Antibody mutations against a TfoX N-terminal domain

The target is a TfoX N-terminal domain-containing protein from Bacteroidota: MKISLLKAFFAKFNSKNYFMAYSTDLADRIRERLSEVAGIEVSEKKMFSGLSFLVNGKMCINVSHDNLMCRYDPDLEEEVSEKNGFLPMMMKGKQLKGYCYVEPAGFQKPDDFEYWIKICLEYNSIAKASKKK

The starting binder is an antibody Fv: VH: EVQLVQSGAEVKKPGESLKISCKGSGYNDNILYLGWVRQMPGKGLEWMGMIHIYYGTTRYSPSFQGQVTISADKSITTAYLQWSSLKASDTAMYYCARISDFPDDDDDEPWGQGTLVTVSS VL: DIVMTQTPLSSPVTLGQPASISCRSSQSADDIFFFPGVSWLQQRPGQPPRLLIYKVDDRASGVPDRFSGSGAGTDFTLKISRVEAEDVGVYYCMQGYDFTITFGGGTKVEIK

A model of the two together, with the target as the first chain:
């Protein structure tokens, strides 16, 4: 009995490590939440180890491995950088402000997950409004 | 300034093990994929696989799956390419390169200088 | 796996004349993948490869404007409007569709 359970655990662990996969559960969670937003068009594009969610043709929020990858107003950097699970996005030795990763601890709770979704959607709509001028 | 610095040339015999390295000098980049590319003497480029330095997740070309091991040490921003038992046909130049799937990434994707591996009796 | 078929294998060119290199992918994945598209690499004799063109037609930093990329779907082209002596080398197309990176077979550009 216990040997069979160990084999099942090992097979699940190896399968996850064998695929350079992203969390499909997190992707489903994002997909469901975005489907509740009226008046937006959502499309998805695959990345090496992730899935990008585009809202009205612009990258909004992504899955990268088991993390969120968020695009937000750079002016919020100070607030965002203090959130649990925040990881700065570093590019060529420089922090790319307005982008971050969020580790699972930072979005386990529904209110925390909603925070990230909300700031990403708010920035997406601001960028769209800027184009109308 | 961003650079990829590879370990020095190697002369080995068939059956010996080998581990070569690629260090991202000046990198502090948590989206860093480092890929390995083989170039056999007088031949073209062959993608071997890549690793995400921070997460340690790997993706191998089907031709190289099970033939080499790719690993990383994120504390020193270094990727490794490893053989458990070298063959004469492993004689080649090996390059590392930064690979990105970030859509706003720029045009600065450096290549390492190459590591020549010679396997002969 | 996506196969990149590159032609010609060799392109001997008179100095100051144009060169054109073609690359055809076995499948198009532009709609599915959020990936930078087809890239072109230059490898001068005895040197590592260097990036020339990314995202089909964007020149990398420091690349002269005599190099241009174009293409869509499965067909991609690198052009050198006026070949110079420093352009001698092997050129490769590169793609990362379908979660793997593959290279074309290479085109040797040389002065005749």
């Amino acid at each position: 009995m216990k040997i069979s359970l160990l084999k099942a655990f090992f097979a699940k662990f190896n399968s996850k490590n064998y695929f350079m996969a992203y969390s499909t559960d997190l992707a489903d969670r994002i997909r469901e939440r975005l489907s509740e937003v009226a008046g937006i068009e959502v499309s998805e594009k695959k990345m090496f180890s992730g899935l990008s969610f585009l809202v009205n043709g612009k990258m909004c929020i992504n899955v990268s491995h088991d993390n969120l990858m968020c695009r937000y107003d750079p002016d919020l950097e100070e607030e965002v950088s203090e959130k649990n699970g925040f990881l700065p996005m570093m590019m060529k030795g420089k922090q790319l402000k307005g982008y971050c990763y969020v580790e699972p601890a930072g979005f386990q709770k529904p209110d925390d997950f909603e925070y990230w979704i909300k700031i990403c959607l708010e920035y997406n709509s601001i960028a769209k409004a800027s184009k109308k001028k | 300034e961003v650079q990829l610095v590879q370990s020095g040339a190697e002369v080995k015999k068939p059956g010996e093990s080998l581990k070569i390295s690629c260090k991202g000098s000046g990198y502090n980049d948590n989206i860093l994929y480092l890929g390995w590319v083989r170039q056999m003497p007088g031949k073209g480029l062959e993608w071997m696989g890549m690793i995400h330095i921070y997460y340690g997740t790997t993706r191998y070309s089907p031709s190289f799956q099970g033939q080499v091991t790719i690993s990383a040490d994120k504390s020193i921003t270094t990727a490794y390419l490893q053989w458990s038992s070298l063959k004469a046909s492993d004689t080649a130049m090996y390059y590392c390169a930064r690979i990105s799937d970030f859509p706003d990434d720029d045009d600065d994707e450096p290549w390492g200088q190459g590591t020549l591996v010679t396997v002969s009796s | 796996d996506i196969v990149m078929t590159q032609t010609p294998l060799s392109s001997p060119v008179t100095l100051g004349q144009p060169a054109s290199i073609s690359c055809r992918s076995s499948q198009s994945a532009d709609d599915i993948f959020f990936f930078p598209g087809v890239s072109w690499l230059q490898q001068r004799p005895g040197q590592p490869p260097r990036l020339l063109i990314y995202k089909v037609d964007d020149r990398a930093s420091g690349v002269p404007d005599r190099f241009s990329g174009s293409g869509a779907g499965t067909d991609f082209t690198l052009k050198i409007s006026r070949v110079e002596a420093e352009d001698v080398g092997v050129y490769y197309c590169m793609q990362g569709y379908d979660f793997t990176i593959t290279f074309g077979g290479g085109t040797k550009v040389e002065i005749k």

The site spans the target's K45 to S49, strands bearing M59, M69, Y99 and Y101, and loops around H65, K92 and S130. Binder residues are marked HC (heavy chain) or LC (light chain), unmarked residues are the target's, and numbering is sequential along each chain. All structures are computed, so every effect on binding is a prediction rather than a measurement. Each candidate is built on and compared with the incumbent, the best design so far.

Problem: HC D29 grazes M90 to K92, and HC F102 nestles among M69, M89, M91, L96 and Y99. What do HC D29Y and HC F102W do?

Solution: They are predicted to impair binding and are dropped. No reliable pose emerges to explain why.

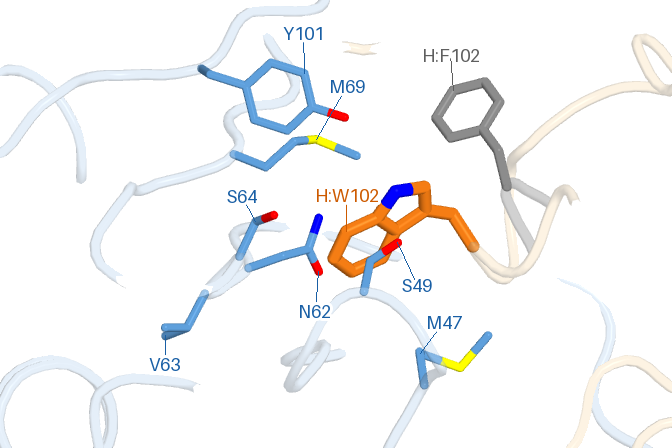
HC F102W near M47, M69 and Y101, with the old side chain gray, the new orange and target residues blue. Each close-up shows one of several predicted models, with close polar atoms joined by dashes; only those that persist from model to model count as bonds in the text.

Problem: HC M50 touches F48, while HC D101 contacts M47 and F48 and hydrogen-bonds to the F48 backbone. How do HC M50L and HC D101I fare?

Solution: The candidate scores far below the incumbent and cannot be placed with confidence. Isoleucine's inability to form a side-chain hydrogen bond may contribute.

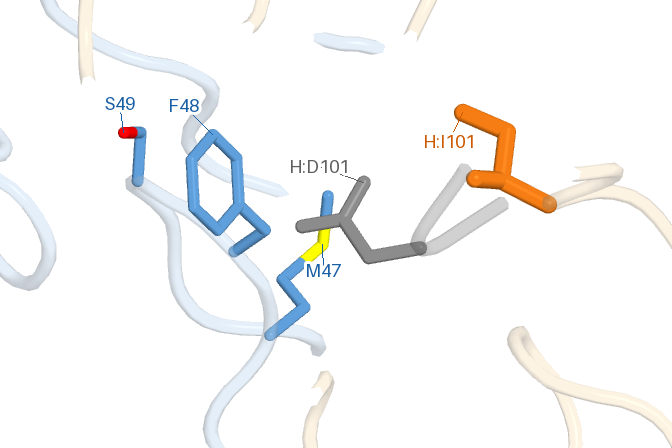
HC D101I beside M47, F48 and S49.

Problem: HC N30 hydrogen-bonds to the P88 and M90 backbones and touches Y101; HC D104 hydrogen-bonds to Y99. What about HC N30W with HC D104I?

Solution: Predicted binding is about unchanged, and the incumbent stays. In a shifted pose, the tryptophan lies against L87, P88 and Y101, and the isoleucine against Y99. Nonpolar contact may offset the lost bonds.

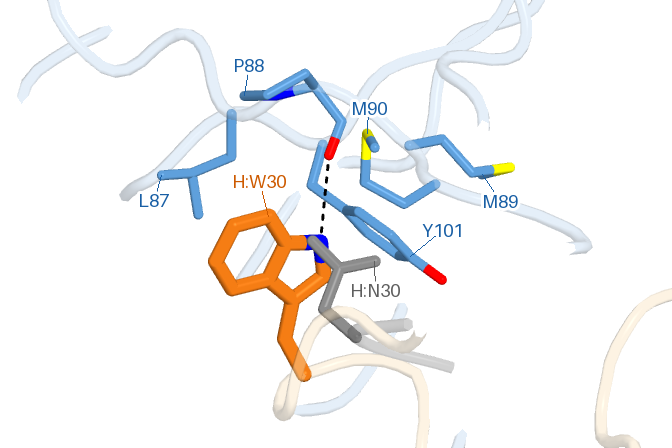
HC N30W beside L87, P88 and Y101.

Problem: HC D105 touches M91; LC F34 contacts K45, M47, S52 and M59 and pairs backbones with K46. What follows from HC D105A and LC F34G?

Solution: This is expected to be a much weaker binder, with no dependable pose. Lost packing or a floppier loop could be responsible.

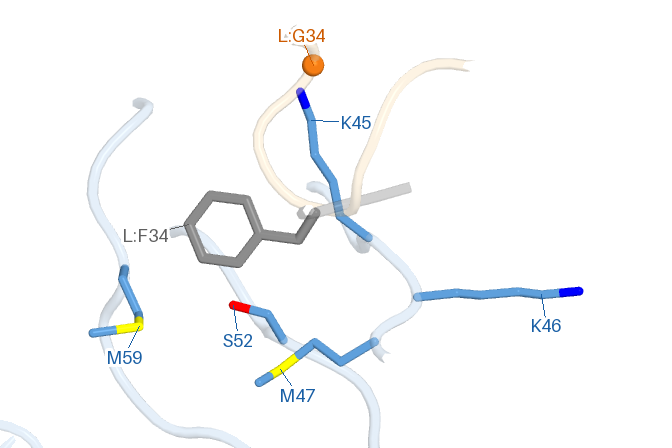
LC F34G, overlaid on the earlier pose, near K45, K46 and M59.

Problem: HC T57 hydrogen-bonds to H65, and LC G37 has no lasting target contact. How do HC T57D and LC G37S compare?

Solution: The candidate scores far above the incumbent and replaces it. The aspartate hydrogen-bonds to both S49 and H65, the serine touches K133, and HC D29 gains bonds to the K92 and G93 backbones. A richer polar network probably helps, though neither mutation can be credited alone.

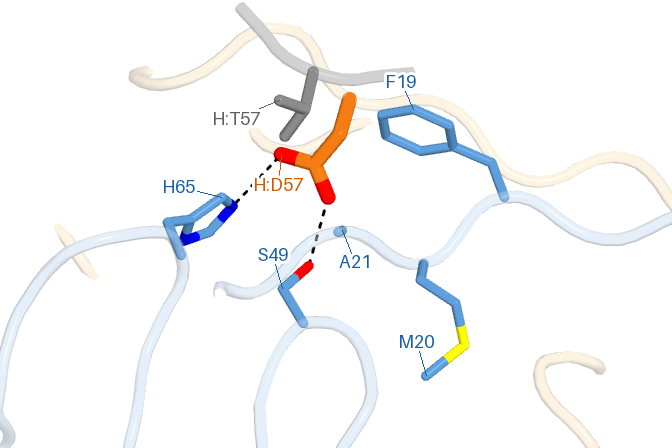
HC T57D near F19, S49 and H65.

Problem: HC F102 sits among M59, M69, M89, M91, L96 and Y99; HC D105 touches M91 and now forms a salt bridge with K92. What do HC F102D and HC D105G do?

Solution: They are predicted to be very harmful. The pose moves, the new aspartate meets K45 and M47, and the glycine holds no contact. A charge likely suits the hydrophobic pocket poorly, and losing the original bridge may add to the cost.

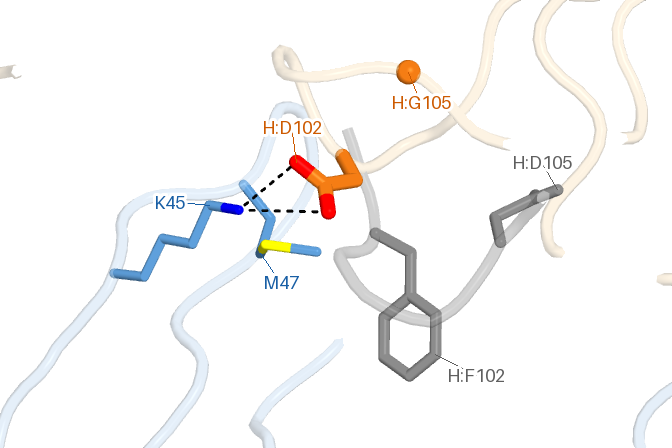
HC F102D and HC D105G with K45 and M47, the old binder overlaid on the new pose.

Problem: HC I31 rests against M91 and Y101. What is the effect of HC I31D?

Solution: It is predicted to improve binding and is kept. The aspartate hydrogen-bonds to S64 and Y101, suggesting that these hydroxyls at the pocket's rim prefer a polar partner.

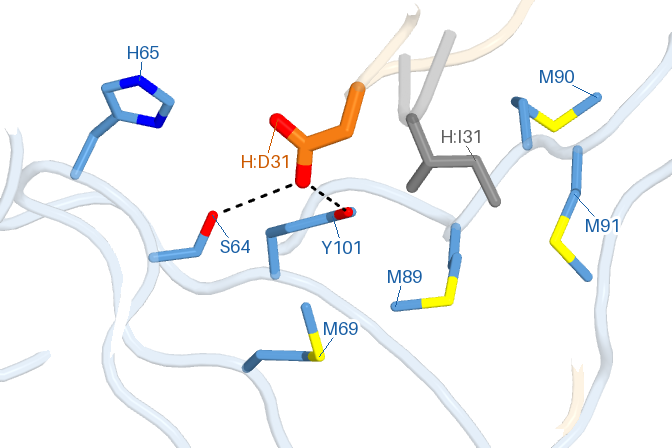
HC I31D near S64, M91 and Y101.

Problem: HC D29 now touches M91 and hydrogen-bonds to the K92 backbone. How does HC D29F fare?

Solution: The candidate is predicted to bind worse and is set aside. The ring finds no stable partner and the pose shifts. This position seems to favor a small hydrogen-bond acceptor, consistent with the earlier tyrosine result.

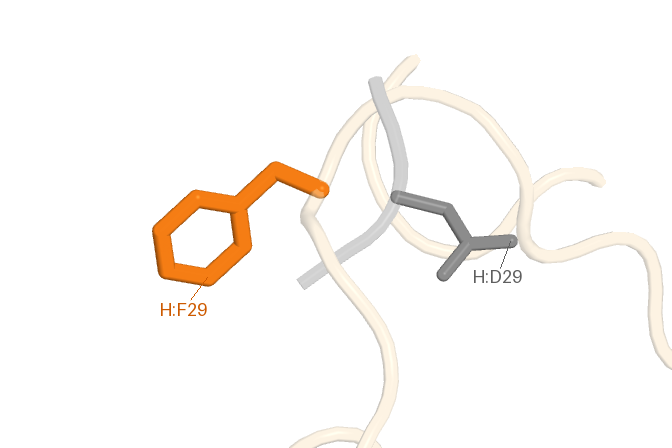
HC D29F, with the old binder overlaid on the new pose.

Problem: HC Y27 leans on K92, and the LC I32 backbone hydrogen-bonds to K45. What about HC Y27V with LC I32L?

Solution: The pair scores below the incumbent. The valine loses touch with the target, and the leucine only brushes K46. Removing the ring from K92 may matter, but the two effects cannot be separated.

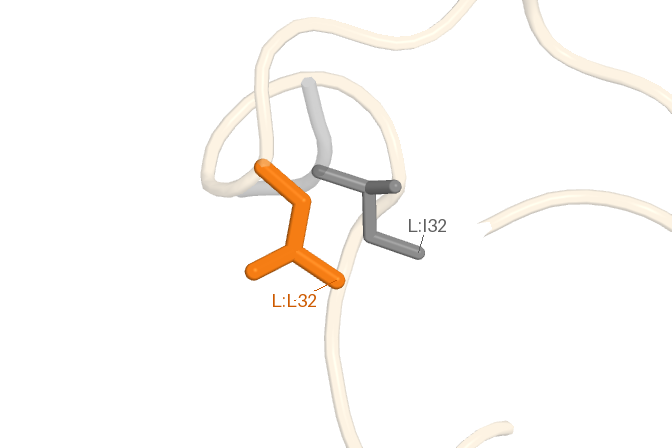
A close-up of LC I32L.

Problem: In this incumbent, LC F34 lies against K46. What does LC F34V do?

Solution: It is predicted to be harmless but brings no gain, so phenylalanine stays. Valine only skims K45 and K46, which suggests that the ring is dispensable. The earlier loss with LC F34G may therefore reflect glycine's flexibility or the accompanying HC D105A.

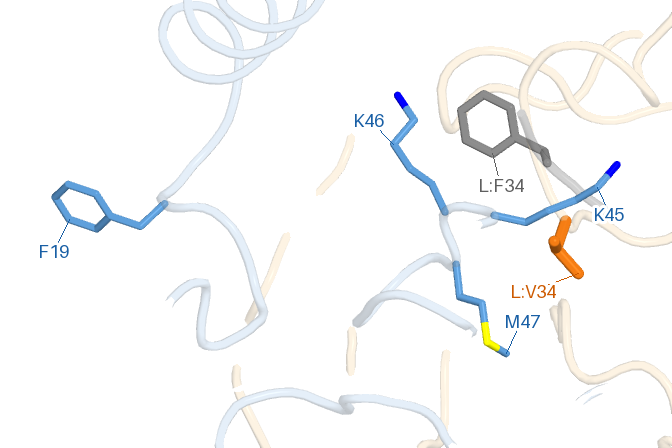
LC F34V near K45, K46 and M47.

Problem: HC Y55 contacts H65, and HC D108 grazes K92. What follows from HC Y55N and HC D108P?

Solution: This is expected to be a stronger binder and becomes the incumbent. Both new residues hardly reach the target, so their contacts do not explain the gain. It may be indirect: proline could stiffen its loop, and HC D31 trades its bond with S64 for one with H65.

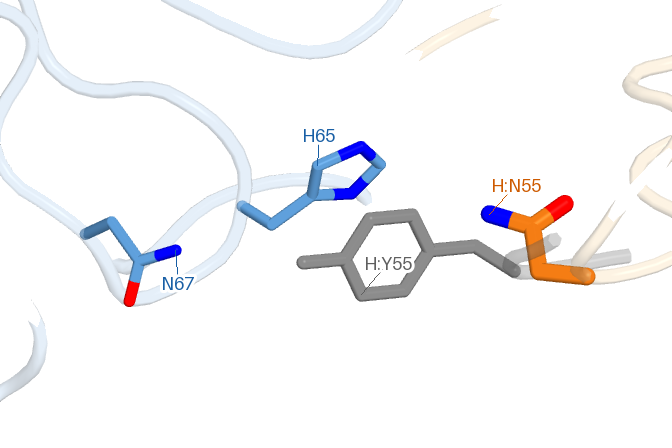
HC Y55N beside H65 and N67.

Problem: HC R59 lightly touches Y18 and F48. How does HC R59G compare?

Solution: It scores about level with the incumbent and is not kept. Glycine makes only glancing contact with N17 to F19, so this position appears peripheral.

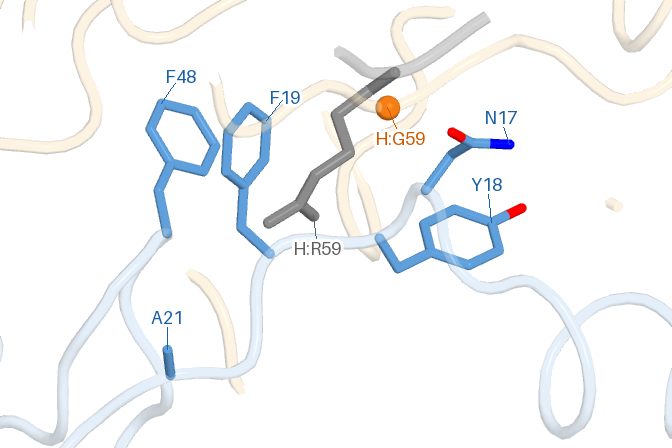
HC R59G near N17, Y18, F19 and F48.

Problem: HC D105 touches M91 and pairs with the charge of K92, while LC F33 rests on K46. What do HC D105K and LC F33E do?

Solution: The candidate is predicted to bind far worse. In an altered pose, the lysine has no steady partner and the glutamate sits by L54 and S130. Repulsion from K92 is plausible, though lost packing on K46 could also count.

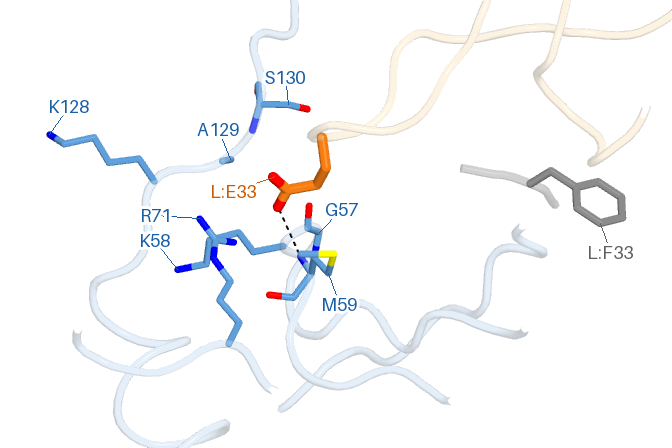
LC F33E near M59, R71 and S130, with the old binder overlaid on the new pose.

Problem: HC D105 contacts M91 and K92, and LC I32 pairs backbones with K46. What about HC D105F with LC I32Q?

Solution: They are predicted to impair binding greatly, leaving no trustworthy pose. Loss of the K92 salt bridge is again a possible cause.

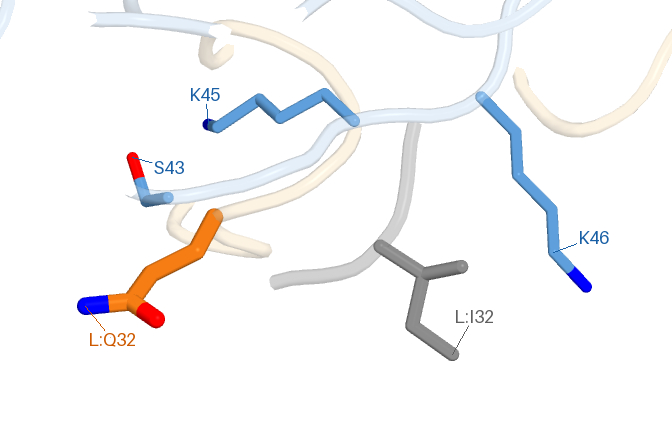
LC I32Q, overlaid on the earlier pose, near S43, K45 and K46.

Problem: HC D101 lies against M47 and F48 and hydrogen-bonds to the F48 backbone. What is the effect of HC D101Y?

Solution: The candidate scores far below the incumbent. The tyrosine still touches F48 but loses M47 and the backbone bond. As the isoleucine result also suggests, a compact acceptor seems to fit best here.

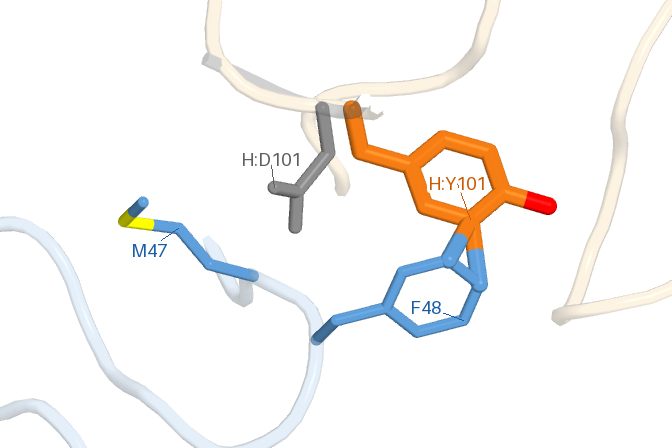
HC D101Y beside M47 and F48.

The best design carries HC I31D, HC Y55N, HC T57D, HC D108P and LC G37S. It has a confidently modeled interface and is predicted to bind far better than the start: VH: EVQLVQSGAEVKKPGESLKISCKGSGYNDNDLYLGWVRQMPGKGLEWMGMIHIYNGDTRYSPSFQGQVTISADKSITTAYLQWSSLKASDTAMYYCARISDFPDDDDPEPWGQGTLVTVSS VL: DIVMTQTPLSSPVTLGQPASISCRSSQSADDIFFFPSVSWLQQRPGQPPRLLIYKVDDRASGVPDRFSGSGAGTDFTLKISRVEAEDVGVYYCMQGYDFTITFGGGTKVEIK

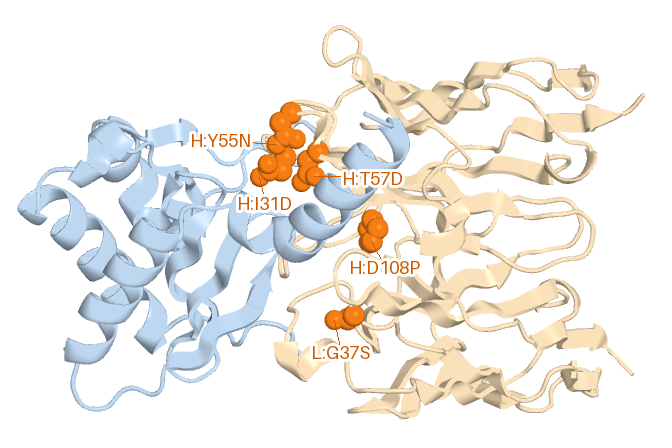
The final complex, with the target pale blue, the binder pale orange and side chains that differ from the start as orange spheres.

The predictions favor a hydrophobic core ringed by short polar side chains. HC F102 fills the methionine-rich pocket, while HC Y33, HC M50, HC I99 and LC F99 surround F48. Single mutations support aspartate at HC 101 for the F48 backbone, at HC 29 for the K92 backbone, and at HC 31 for the target's Y101 and its polar neighbors. Aspartate also looks valuable at HC 105, opposite K92, although every replacement there comes with a second mutation.

LC 32 and LC 34 hold K46 through their backbones, and valine serves about as well as phenylalanine at LC 34. HC D57 with LC S37, and HC N55 with HC P108, are supported only as pairs, and none is a prominent contact in the final model.

The predictions argue against aromatic rings at HC 29 and HC 101. Less certainly, because the evidence comes from paired mutations, they also discourage charge or extra bulk at HC 102, removing the acid at HC 105, and glycine at LC 34.